A binder at this site on a helix-turn-helix domain-containing protein from Enterobacteriaceae faces a chemically mixed surface, where acidic, basic and hydrophobic side chains lie close together. Burying a charge costs it its water, so covering the greasy parts has to be reconciled with finding partners for the polar ones. Everything said here about structures and binding comes from computational prediction, with nothing measured.

Target sequence: NTIVRSVRKEDFAQLMTEKNLWPELTKVLSWYICMLSKRDDVLVARSAYSVVREFLYEINDLTVHQQRDINVYDYIQEYTNLARSTIIKILSDLKKGQYIVVEKGRLLNLTALPEKY

Starting antibody Fv: VH: EVQLVESGGGLVQPGGSLRLSCAASGFTFSIGEMNWVRQAPGKGLEWVGFILGKAKGETTEYSTSVKGRFTISRDNSKNTLYLQMNSLRAEDTAVYYCARLTNIDGDYFWGQGTLVTVSS VL: DIQMTQSPSSLSASVGDRVTITCRASSSVYYVHWYQQKPGKAPKLLIYDTDNLESGVPSRFSGSGSGTDYTLTISSLQPEDFATYYCQQSYTDPITFGQGTKLEIK

Numbering runs sequentially along each chain. Antibody residues are labelled heavy or light, and unlabelled residues belong to the target.

In the starting model, heavy CDR-H1 and CDR-H2 gathered around E78, while CDR-H3 reached from D74 to I88 and K104. The light chain met R84, S85, I88 and K104. The start served as the first running best.

Heavy G26I + heavy D107G sharply reduced predicted binding. Heavy G26 in CDR-H1 had only grazed D69, whereas heavy D107 in CDR-H3 had hydrogen-bonded to N71 and paired with R106, despite lying near acidic D74. No reliable complex emerged, so lost polar contacts and altered loop flexibility both remained possible causes.

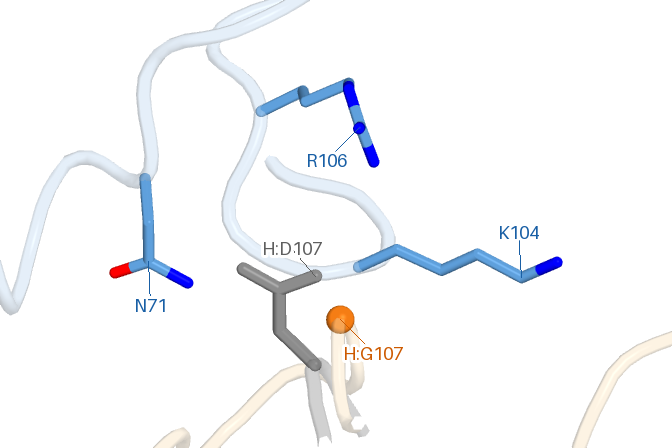
Heavy D107G near target N71, K104 and R106, with the old side chain gray, the new one orange and target residues blue. Dashes in these pictures mark polar contacts in a single prediction; the text counts only contacts that most of the models share.

Heavy D105F + light Y31L improved predicted binding and became the running best. At CDR-H3 position 105, aspartate had hydrogen-bonded to the backbone of K104 and G105. Phenylalanine bonded to both through its own backbone and also lay against L91, V102 and K95, suggesting that this patch suited a nonpolar ring. In CDR-L1, leucine settled against I88, which tyrosine had only brushed. Both replacements added hydrophobic contact, and their contributions could not be separated.

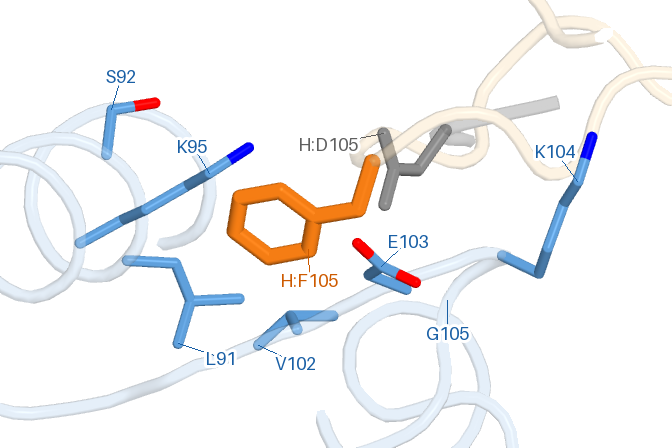
Heavy D105F among target L91, K95, V102, K104 and G105.

Light L31R + light I95V scored far below the running best and yielded no dependable model. The first replacement put a charge where leucine had covered I88, a plausible penalty. The second shortened a CDR-L3 residue in marginal contact with R84.

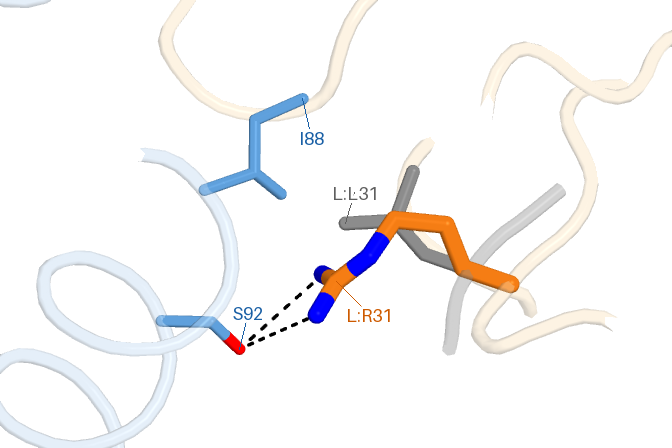
Light L31R beside target I88 and S92.

Heavy I104T + heavy F105Y was computed to be strongly unfavorable. These CDR-H3 residues had together covered I88, L91 and V102. Each replacement brought a hydroxyl to that hydrophobic surface, perhaps without a partner, though the complex was too uncertain to show new contacts.

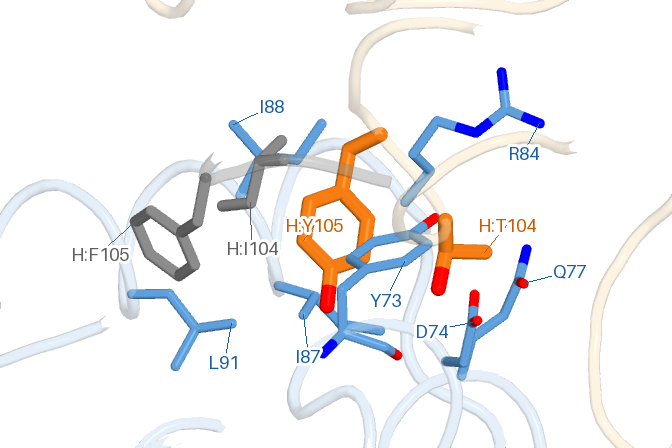
Heavy I104T + heavy F105Y laid onto the earlier design's pose, near target Y73, I88 and L91.

Heavy F50D + light L31R + light D93N ranked worse. Heavy D50 in CDR-H2 gained a salt bridge to R84, which phenylalanine had scarcely reached, while the replacement at light 93 in CDR-L3 turned its own bridge to R84 into a hydrogen bond. Light R31 lay against S92 instead of I88. One ion pair had thus been traded for another, apparently at the expense of hydrophobic cover.

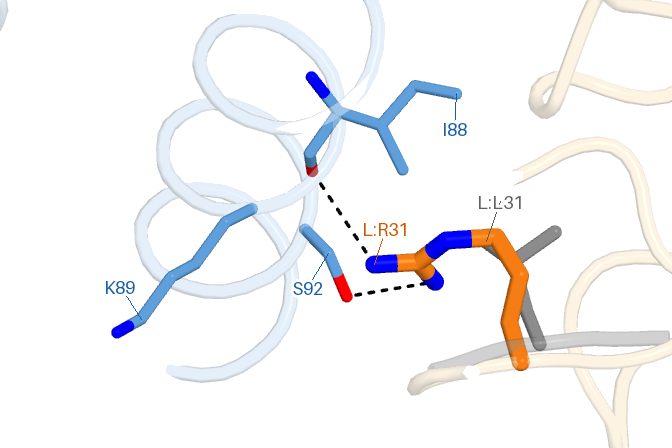
Light L31R near target I88, K89 and S92.

With heavy I104P + heavy D107E, predicted binding was reduced. Proline touched Y73 and I88 but gave up isoleucine's contact with L91. Glutamate retained the links to N71 and R106 but no longer rested against K104. The charge pairing survived, so poorer fit or a constrained loop seemed the likelier cost.

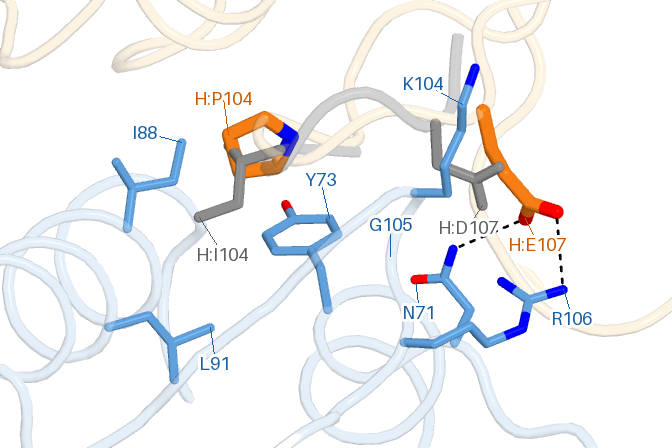
Heavy I104P + heavy D107E near target N71, Y73, L91, K104 and R106.

Heavy A55R + light N52D + light P94L scored above the running best and took its place. In CDR-H2, arginine kept alanine's contacts with E78 and Y79 and added a hydrogen bond to Y79. In CDR-L2, aspartate turned a glancing contact with K95 into a salt bridge, a natural match for lysine. Light L94 in CDR-L3 only skimmed R84, which gained a backbone hydrogen bond with light T92 and lost its bridge to light D93. No single replacement could be credited.

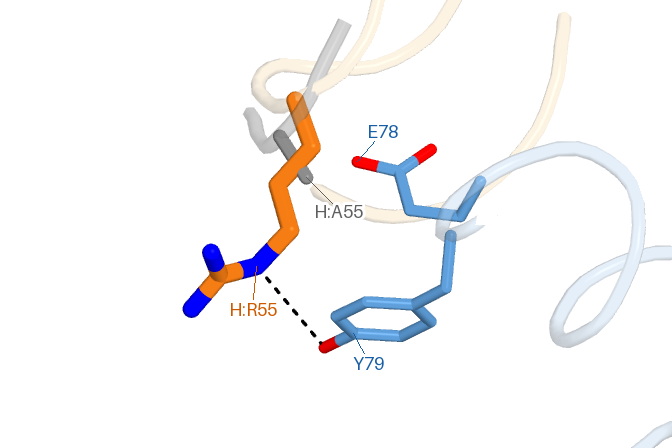
Heavy A55R beside target E78 and Y79.

Heavy N103M + light Y30D left predicted binding essentially unchanged and was not kept. Methionine in CDR-H3 added contact with R84 to the existing one with Y73. In CDR-L1, tyrosine had leaned on K89, and aspartate now also paired with its charge and hydrogen-bonded to S92. Repulsion from nearby target D93 may have offset these gains.

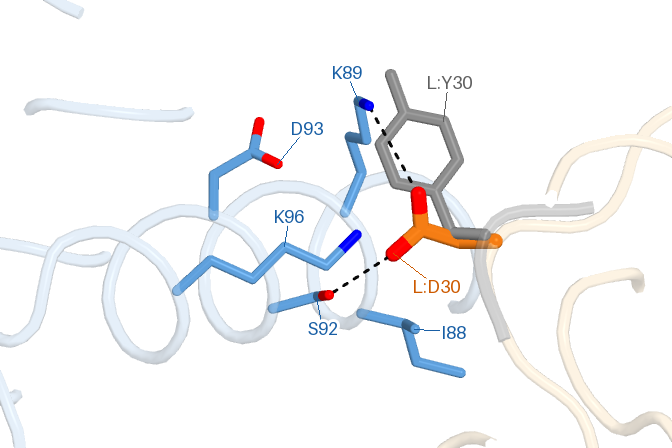
Light Y30D near target K89, S92 and D93.

Light Y30W + light D93G was predicted to diminish binding greatly. A larger ring replaced the tyrosine beside K89, and glycine removed a side chain then only loosely touching R84. Without a credible complex, crowding could not be distinguished from a loosened CDR-L3.

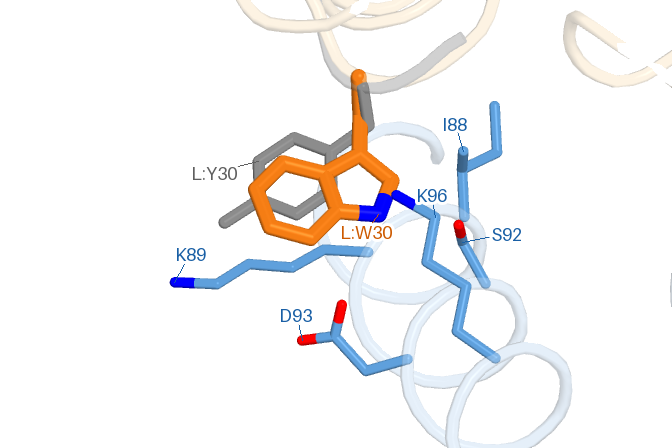
Light Y30W laid onto the earlier design's pose, near target I88, K89 and S92.

Heavy D107F + light S90L + light I95V ranked worse. Heavy F107 made no lasting contact where aspartate had engaged K104 and R106, and heavy F105 lost L91, K95 and V102. In CDR-L3, light L90 exchanged serine's backbone hydrogen bond to R84 for contact with R84 and I88, while light V95 stayed peripheral. The new hydrophobic contact apparently could not repay the disturbance of CDR-H3.

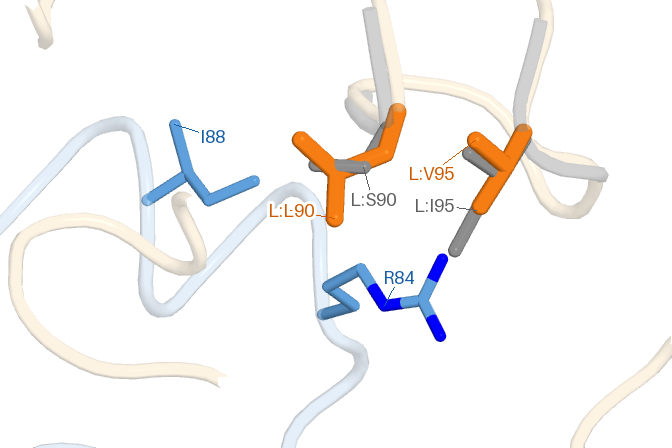
Light S90L + light I95V near target R84 and I88, with the old binder laid onto the new pose.

Predicted binding fell steeply with heavy I31L + heavy I104T + light S90L. Heavy L31 in CDR-H1 kept E78 but lost D74, and neighboring heavy G32 lost its backbone bond to E78. Heavy T104 retained only I88 from a footprint that had included Y73, L91 and S92. Light L90 added contact and this time preserved the bond to R84, which pointed suspicion toward the heavy replacements.

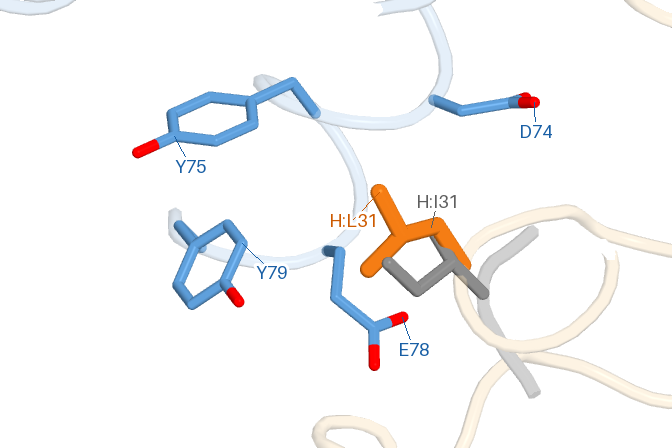
Heavy I31L near target D74, Y75, E78 and Y79.

Light Y30F + light L31Y + light Y91F was computed to be highly unfavorable. Light F30 still met K89 and added S92, and light Y31 still met I88. Light F91 in CDR-L3 stayed against S85 and I88 but lost its backbone bond to S85, and the bridge from light D49 to K95 disappeared. These modest changes did not fully explain so large a drop.

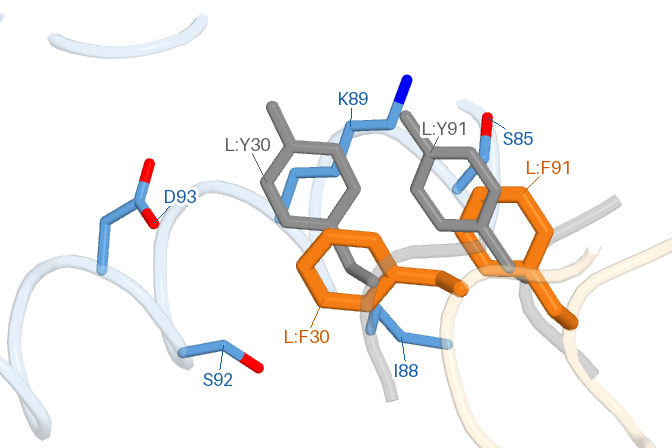
Light Y30F + light Y91F near target S85, I88, K89 and S92.

Heavy R55I + light D93H scored well below the running best. Isoleucine still touched Y79 but lost both hydrogen bonds and the contact with E78, while histidine lost the faint contact with R84. Farther off, CDR-H3 lost links to G105 and R106. Since alanine had supported the backbone bond to E78, isoleucine's branching near the backbone may have interfered.

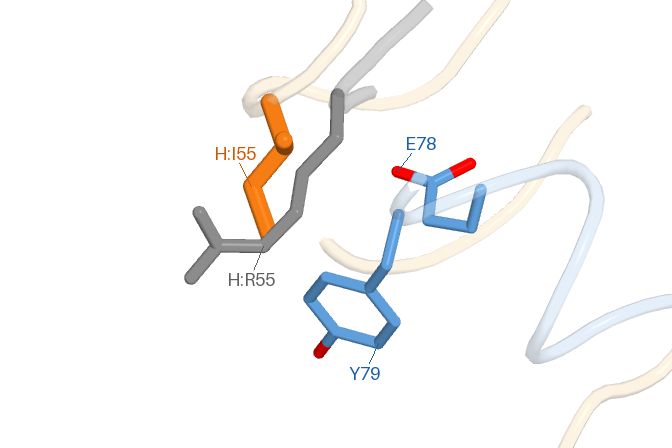
Heavy R55I beside target E78 and Y79.

For heavy D107Y + light Y91S, predicted binding was greatly reduced, and no trustworthy pose was found. The replacements removed the charge paired with R106 and the ring covering S85 and I88. Either loss could have mattered.

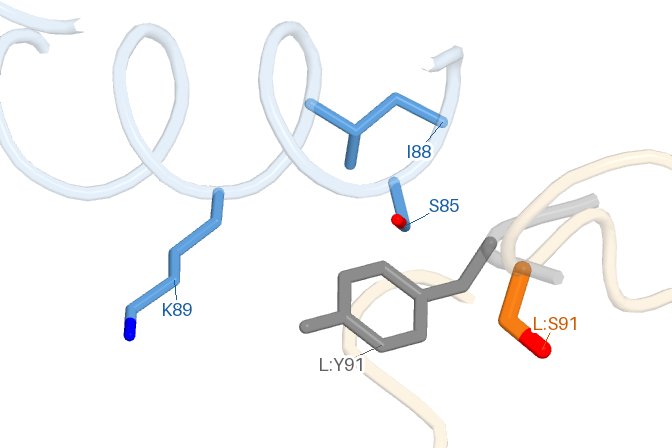
Light Y91S laid onto the earlier design's pose, near target S85, I88 and K89.

Heavy E58G + light Y48D was predicted to boost binding and became the running best. Heavy position 58 in CDR-H2 had no stable target contact before or after, and light framework position 48 remained at the fringe of K95. Elsewhere, heavy K56 gained hydrogen bonds to N81 and the Q77 backbone, and heavy N103 gained one to R84, while light T92 lost its own. The benefit was probably indirect, perhaps through loop freedom or added negative charge near the lysine.

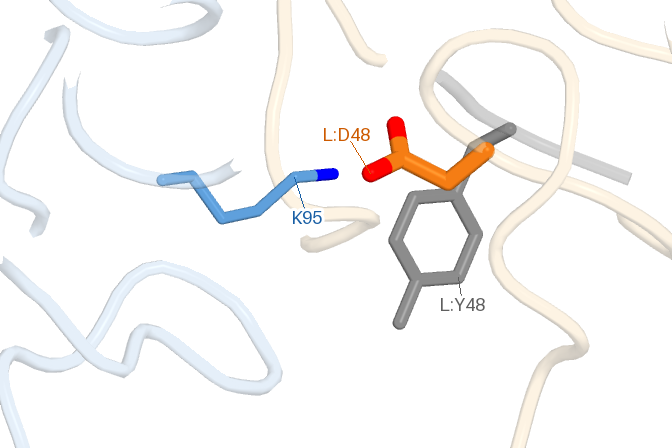
Light Y48D near target K95.

Heavy R55L + heavy N103V ranked about level and was not adopted. Leucine preserved arginine's backbone bond to E78 and its contacts with E78 and Y79, suggesting that positive charge was dispensable there. Valine traded a hydrogen bond to R84 for contact with R84 and I88, while still touching Y73.

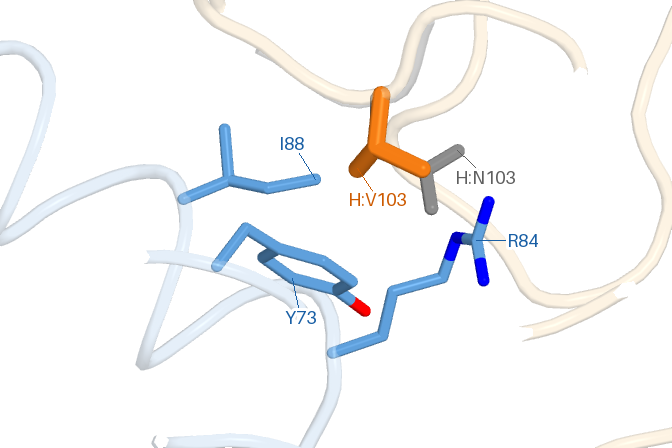
Heavy N103V near target Y73, R84 and I88.

The best design overall carried heavy A55R + E58G + D105F and light Y31L + Y48D + N52D + P94L. It ranked far better than the start, with a confidently predicted interface.

Final sequences: VH: EVQLVESGGGLVQPGGSLRLSCAASGFTFSIGEMNWVRQAPGKGLEWVGFILGKRKGGTTEYSTSVKGRFTISRDNSKNTLYLQMNSLRAEDTAVYYCARLTNIFGDYFWGQGTLVTVSS VL: DIQMTQSPSSLSASVGDRVTITCRASSSVYLVHWYQQKPGKAPKLLIDDTDDLESGVPSRFSGSGSGTDYTLTISSLQPEDFATYYCQQSYTDLITFGQGTKLEIK

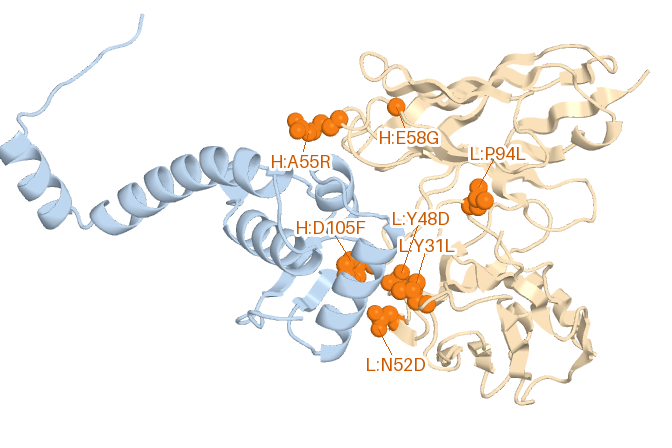
The whole final complex, with the target pale blue, the binder pale orange and side chains that differ from the start as orange spheres.

The predictions favored a hydrophobic center, with heavy I104 against Y73 and L91, heavy F105 against L91 and V102, and light L31 and Y91 over I88. Around it, they favored acidic partners for the target's basic residues: light D49, D51 and D52 for K95 and K96, light E54 for K104, and heavy E33 and light D93 for R84. At the acidic end, heavy R100 paired with D74, and backbone hydrogen bonds from heavy 32, 54 and 55 held E78. Heavy 55 accepted arginine or leucine, and heavy 103 accepted polar or nonpolar side chains.

The changes to avoid, by these predictions, were hydroxyls or proline at heavy 104 and 105, arginine at light 31, isoleucine at heavy 55, and replacement of heavy D107, light Y91 or light D93. Every variant combined replacements, so these position-by-position preferences remain inferences.